Single Swaps in a Minibinder for a DUF6194 Domain-Containing Protein

The target is a DUF6194 domain-containing protein from Alphaproteobacteria, and the binder is a minibinder of 86 residues.

Target sequence: MTSPDALPVDELIARITTAFPDLAPQPAWGEVTFYYNPGGRLRRGTYVCTIKERDGPNDRASRLDRPGVYRLNFGLPRPDYLERFGPPPPRPAKGRVIEGEHDFTALDRLMPHPVYGWMGWVAILNPSRPSVEALTPLLALSHAKAAAAFARRTA

Starting binder sequence: MEVKINLKAPPEELYNQFIDLVEYLHEEYGDEGISSEEDVFELHKFIDLKLEESEGDPKAFAEEVIDEILEYLNEKMRKEFKEFII

Modelled complex:
């Protein structure tokens, strides 16, 4: 890892957990998913974002198995996705990535999620501090959506 | 429009049926089914993972996926869920 402005993954995790209340991180092999789950009332909670540090069998386009490389993933509100990327592409075949001219290995550049961009999901590898600051309001919207979904599922 | 899960289907066919069912429960039932895009995303991710973890046992695959889908549904839809199984 040679990007001088990238946040260490532990610092990004600390920022997310400090900024957004009621998170219940769920670690798995090679990734952590941040769920909203106050009181532990759901088995896992409602999705906010994922930090992925290793390639999975169906998600290898970002080459996350490089030392120090990680990817922050989350859903983008539809107007923000459309403004940045246009309409989402069609769903790819299993094991493939979305259509289009994308460099899924680029650091510090918001991009459609390689596998789930068809659903309006985005990703960024090793974001810089200014990039994290710019993305924080979008993560706040994801947190708010997760809280609303939680309320519906626990009502 | 008919979305049914055939429990005797091979795992790849079951996979597509479950993907179709999750999208159907979101698109056609809205808040009465799978109410958010985040839940759809989580279920797609879960189903992708479980197919890969399958040892060629479609019953075990289907049981795990059904149990997961039911976690996203309200009590009324859980009672009606058997209508999608053949």
């Amino acid at each position: 890892m040679t990007s001088p402005d990238a946040l260490p993954v532990d610092e990004l995790i600390a920022r997310i957990t400090t900024a957004f209340p009621d998170l219940a991180p769920q670690p798995a092999w090679g990734e952590v998913t941040f769920y909203y789950n106050p009181g532990g009332r759901l088995r896992r909670g409602t999705y906010v974002c994922t930090i992925k540090e290793r390639d999975g069998p169906n998600d290898r386009a970002s080459r996350l198995d490089r030392p120090g490389v990680y990817r922050l993933n989350f859903g983008l509100p539809r107007p923000d996705y459309l403004e940045r990327f246009g309409p989402p592409p069609p769903r790819p075949a299993k094991g493939r990535v979305i259509e289009g001219e994308h460099d899924f290995t680029a650091l510090d550049r918001l991009m459609p999620h390689p596998v789930y961009g068809w659903m309006g999901w985005v990703a960024i590898l090793n974001p810089s501090r200014p990039s994290v600051e710019a993305l924080t309001p979008l993560l706040a919207l994801s947190h708010a959506k997760a809280a609303a979904a939680f309320a519906r599922r626990t009502a | 429009m008919e979305v049914k899960i055939n429990l005797k289907a091979p795992p790849e066919e079951l996979y597509n049926q479950f993907i179709d069912l999750v999208e159907y429960l979101h698109e056609e039932y809205g808040d009465e089914g799978i109410s958010s895009e985040e839940d759809v995303f989580e279920l797609h991710k879960f189903i992708d993972l479980k197919l890969e973890e399958s040892e060629g046992d479609p019953k075990a695959f289907a049981e795990e996926v059904i149990d997961e889908i039911l976690e996203y549904l309200n009590e009324k839809m859980r009672k009606e869920f058997k209508e999608f199984i053949i």

Every structure described here, and every change in binding, is a computed prediction; none was measured.

Design 1. Relative to the running best, which is still the starting binder, p.Ile19Leu seems to leave complex formation with the target unaffected, on this prediction. The running best stays as it was. Residue 19 sits on the binder's helix 1, where isoleucine only grazes the target's Arg91, and leucine does the same. Elsewhere, binder Asp20 gains a salt bridge with Arg91, while binder Glu42 loses its contacts with target Tyr35. The two side chains are equally greasy and equal in size, which may be why so little changes.

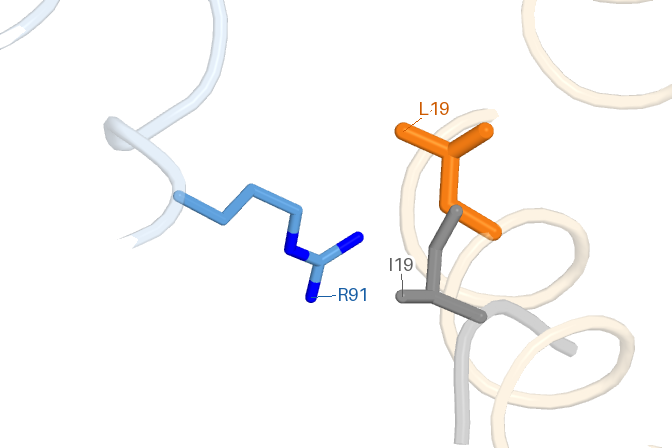
Close-up of p.Ile19Leu, with the old side chain in gray, the new one in orange and the target's Arg91 in blue. Throughout, dashed lines are the polar contacts of just the one model drawn; the text counts only contacts that most of the models share.

Design 2. The predicted effect of p.Glu71Asp on binding is unfavorable, so the swap is not kept. Glu71 lies on the binder's helix 3 and rests against Arg43, in a loop of the target. Once it is aspartate, the model no longer settles on a position for the side chain. Both residues carry a negative charge, but aspartate is shorter, so it probably reaches the arginine less well.

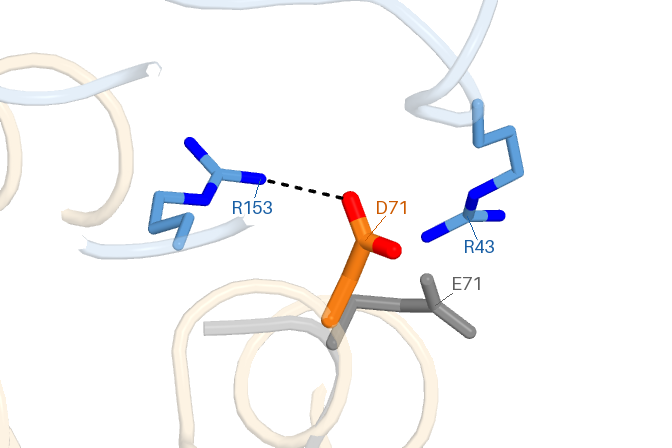
Close-up of p.Glu71Asp with the target's Arg43 and Arg153.

Design 3. On this prediction, p.Glu38Ala would make binding weaker, and the running best is unchanged. Glu38, on the binder's helix 2, does two jobs: it lies against the target's Tyr47, Trp121 and Lys145, and it forms a salt bridge with Lys145. Alanine has no charge and very little side chain, and the model gives it no settled place. The likely cost is the loss of both the charge pairing and the packing.

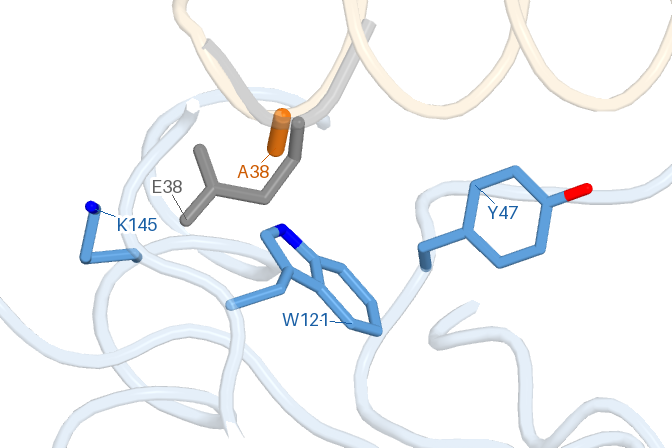
Close-up of p.Glu38Ala with the target's Tyr47, Trp121 and Lys145.

Design 4. Swapped into the running best, the p.Phe41Asp change is predicted to boost binding to the target, and it becomes the new running best. Phe41, on helix 2, is packed among the target's Tyr47, Tyr116, Met119 and Trp121. Asp41 keeps only Met119, so its own contacts do not account for the gain. The whole pose shifts, however. Binder Ser36 now hydrogen-bonds to target Arg152, binder Asp39 moves its salt bridge from Arg153 to Arg152, and binder Lys45 packs on Tyr116. In return, binder Glu38 loses Trp121. The benefit may come from this rearrangement rather than from the aspartate itself.

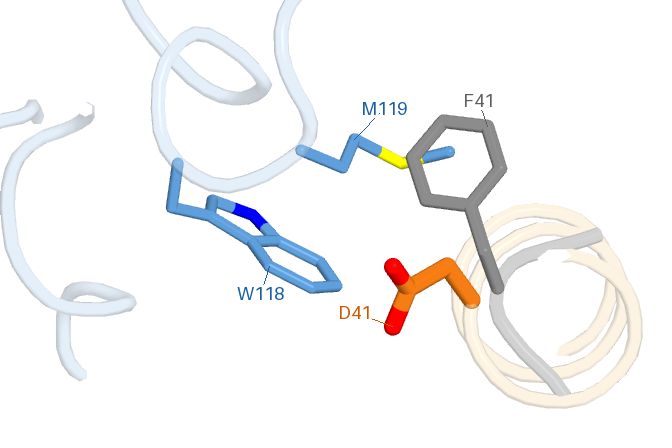
Close-up of p.Phe41Asp with the target's Trp118 and Met119, the old binder laid onto the new pose.

Design 5. What p.Glu42Lys does, basically, is reduce binding, as far as the model can tell; the swap is dropped. In the running best, Glu42 on helix 2 packs on the target's Tyr47 and forms a salt bridge with its Lys145. Lys42 instead hydrogen-bonds to and packs on Tyr116, in a different overall pose. Reversing the charge removes the attraction to Lys145, and the new tyrosine contacts apparently do not make up for it.

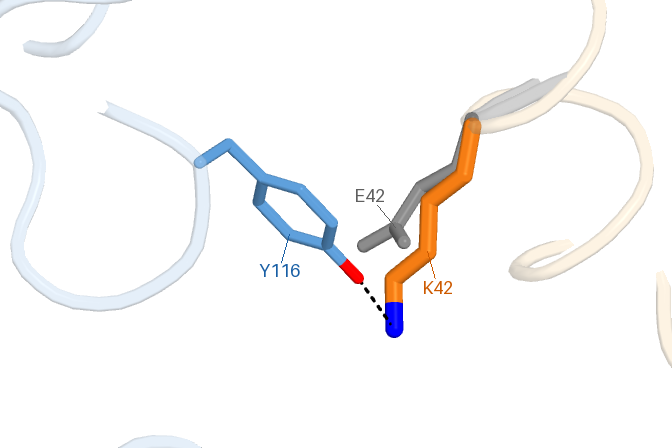
Close-up of p.Glu42Lys with the target's Tyr116, the old binder laid onto the new pose.

Design 6. Of the two, the running best and the p.Ile19Val variant, the better predicted binder of the target is the running best, which therefore stands. This is the helix 1 position from Design 1. Isoleucine makes slight contact with target Arg91, and so does valine, so the contacts do not explain the loss. Valine is the smaller side chain, and that may matter within the binder itself, but this is only a guess.

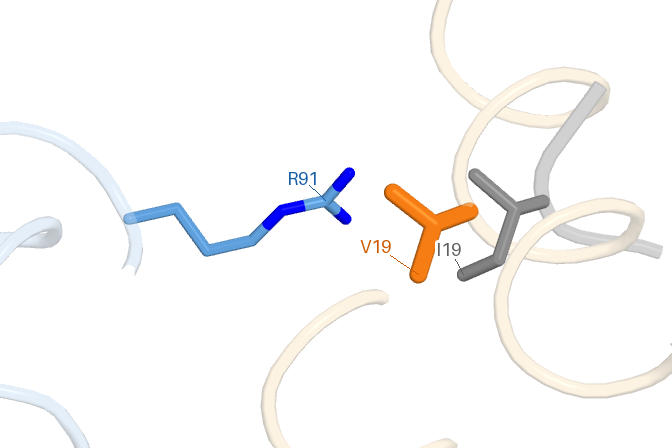
Close-up of p.Ile19Val with the target's Arg91.

Design 7. Relative to the running best, p.Tyr72Phe seems to disfavor complex formation with the target, by the model's estimate, and is not carried forward. Tyr72, on helix 3, both hydrogen-bonds to and packs on Arg153, in a helix of the target. Phenylalanine keeps the packing but has no hydroxyl, and the hydrogen bond goes. Binder Ile19 gains some packing on Arg91, which does not seem to compensate. The lost polar contact is the probable reason.

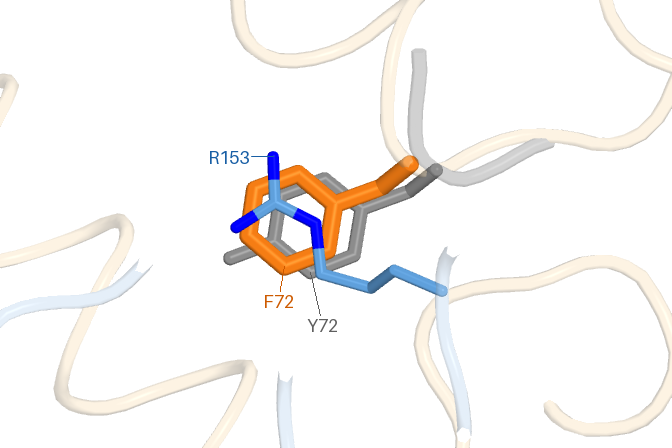
Close-up of p.Tyr72Phe with the target's Arg153.

Design 8. The predicted effect of p.Glu64Asp on binding is unfavorable, and the running best remains. Glu64, on helix 3, forms salt bridges with the target's loop residues Arg43 and Arg44. Asp64 keeps both and also packs on Arg44. On contacts alone this looks at least as good, so the interface does not explain the result.

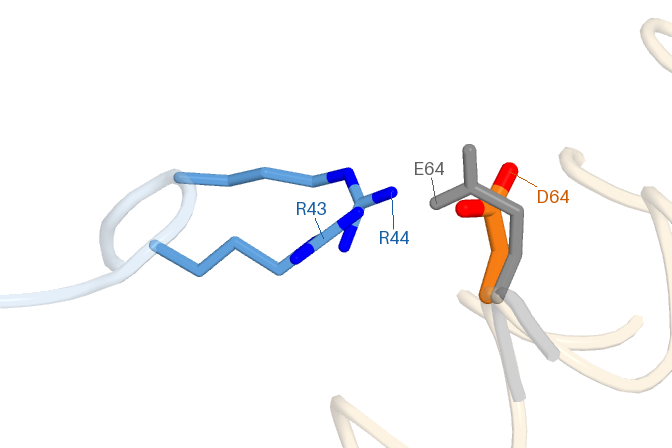
Close-up of p.Glu64Asp with the target's Arg43 and Arg44.

Design 9. On this prediction, p.Glu68Asn would make binding weaker, so the swap is set aside. Glu68, also on helix 3, forms salt bridges with two target arginines, Arg44 and Arg153. Asn68 only brushes against them. Asparagine is polar but uncharged, and the loss of charge pairing with the arginines is the likely cause.

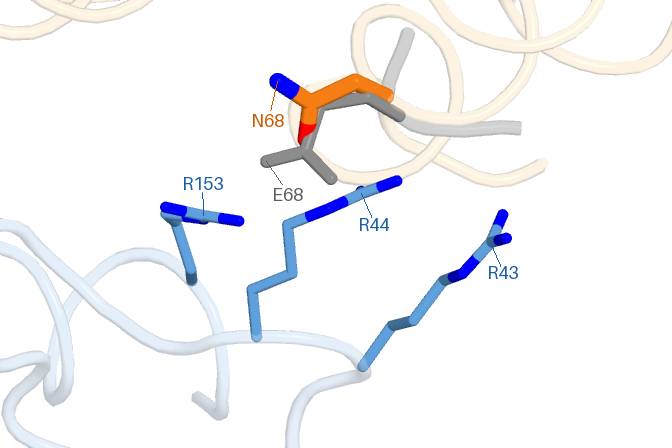
Close-up of p.Glu68Asn with the target's Arg43, Arg44 and Arg153.

Design 10. Swapped into the running best, the p.Tyr72Leu change is predicted to impair binding to the target severely, and the running best is kept. Here the tyrosine that hydrogen-bonds to and packs on target Arg153 becomes leucine, whose position the model cannot fix with confidence. Phenylalanine, in Design 7, kept the ring and lost less. It seems that both the ring and the hydroxyl of Tyr72 contribute.

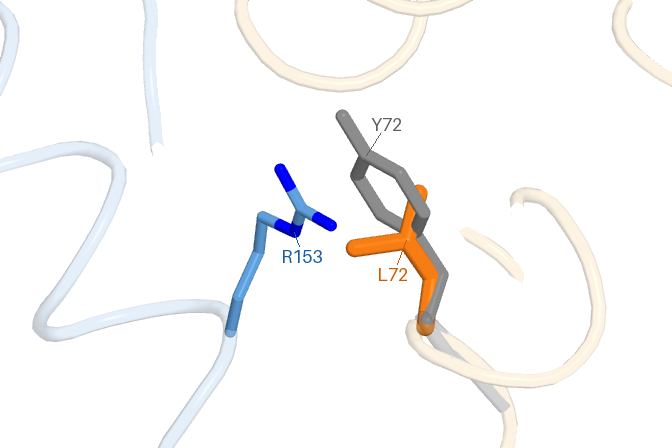
Close-up of p.Tyr72Leu with the target's Arg153, the variant laid onto the earlier design's pose.

Design 11. What p.His44Leu does, basically, is boost binding, according to the model, and it joins p.Phe41Asp in the new running best. His44, on helix 2, hydrogen-bonds to and packs on the target's Arg91. Leu44 gives that up and packs on Trp118, in a target loop. A greasy side chain suits a large aromatic surface, and this is a plausible source of the gain.

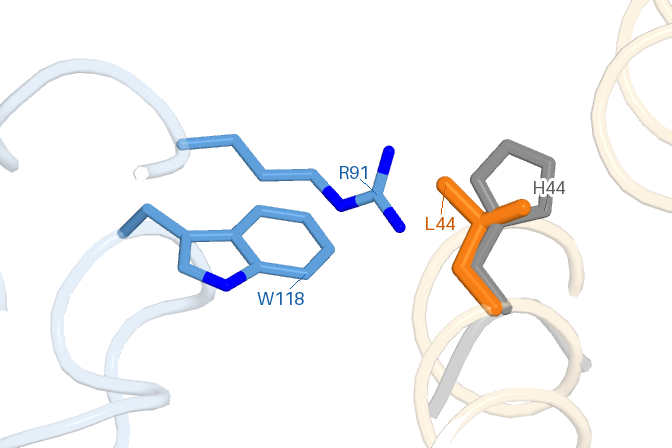
Close-up of p.His44Leu with the target's Arg91 and Trp118.

Design 12. Of the two, the running best and the p.Leu49Val variant, the better predicted binder of the target is the running best, by a wide margin, and it stays in place. Leu49, on helix 2, has only light contact with the target's Tyr47 and Tyr116. Val49 packs on Met119 instead, but in a different pose. The new contact would not by itself suggest a loss. Perhaps the smaller valine fails to hold the earlier arrangement.

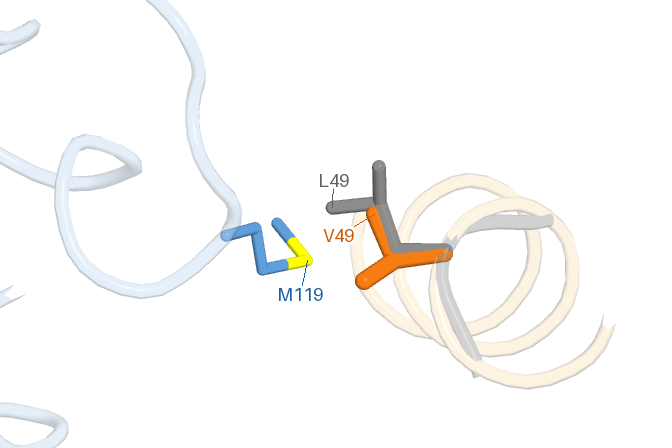
Close-up of p.Leu49Val with the target's Met119, the old binder laid onto the new pose.

Design 13. Relative to the running best, p.Glu12Ser seems to leave complex formation with the target unaffected, again as a prediction, and the running best does not change. Glu12, on helix 1, makes only faint contact with the target's Lys94, and Ser12 makes no lasting contact at all. Despite the opposite charges, there was probably little interaction here to lose.

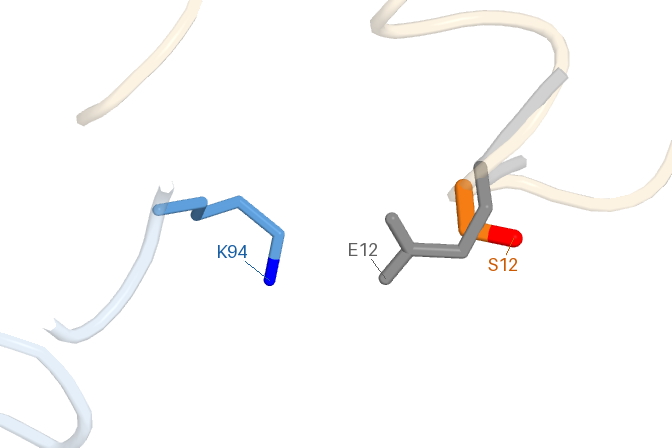
Close-up of p.Glu12Ser with the target's Lys94.

Design 14. The predicted effect of p.Glu64Lys on binding is strongly unfavorable, and the swap is rejected. Glu64 forms salt bridges with target Arg43 and Arg44. Lysine puts a positive charge near two others, and the model finds no reliable position for it. Repulsion in place of attraction is the likely reason.

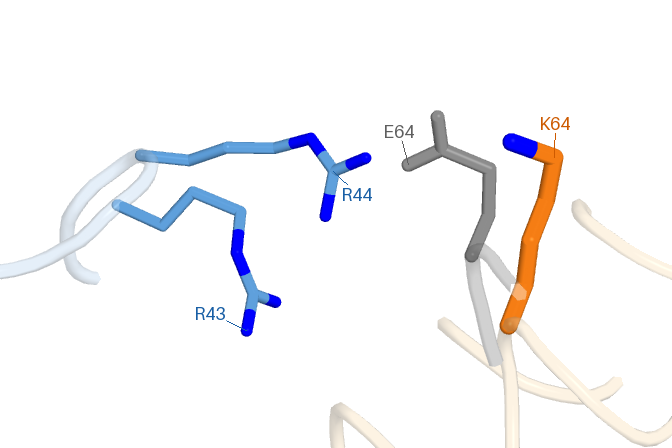
Close-up of p.Glu64Lys with the target's Arg43 and Arg44.

Design 15. On this prediction, p.Glu52Asp would make binding stronger, and it enters the running best. Glu52, on helix 2, packs on the target's Pro57. Asp52 packs on Pro57 and Asn58, hydrogen-bonds to Asn58 and forms a salt bridge with Lys94. Nearby, binder Asp48 trades its salt bridge with Arg91 for one with Lys94, and binder Tyr15 loses a hydrogen bond to Arg91. The shorter acid appears to fit this loop better.

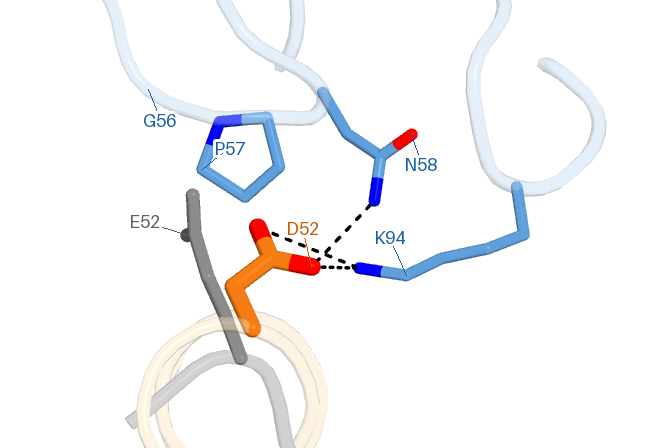
Close-up of p.Glu52Asp with the target's Gly56, Pro57, Asn58 and Lys94.

The overall best is the starting binder with p.Phe41Asp/p.His44Leu/p.Glu52Asp, predicted to bind far better than the start.

Final binder sequence: MEVKINLKAPPEELYNQFIDLVEYLHEEYGDEGISSEEDVDELLKFIDLKLDESEGDPKAFAEEVIDEILEYLNEKMRKEFKEFII

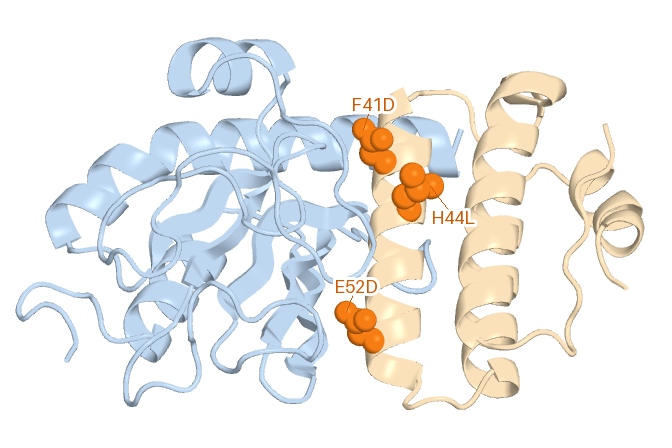
The whole final complex, with the target in pale blue, the binder in pale orange and the side chains that differ from the start as orange spheres.

What this target wants from a binder, on these predictions, is mostly negative charge facing its arginines and lysines. On helix 3, the predictions favor glutamate at 64, 68 and 71, near Arg43, Arg44 and Arg153, and tyrosine at 72, where ring and hydroxyl both seem useful against Arg153. On helix 2, they favor keeping glutamate at 38 and 42, leucine at 44 against Trp118, and aspartate at 52 beside Asn58 and Lys94. Aspartate at 41 is also favored, though its benefit came with a shifted pose and should not be read as a general rule for aromatic surfaces.

The length of an acid matters, but not in one direction: aspartate helps at 52 and hurts at 64 and 71. Lysine is best avoided at 42 and 64, as is valine at 19 and 49, even though contacts with the target do not explain the valine results. Position 12 tolerates serine and position 19 tolerates leucine, so neither swap offers a predicted gain.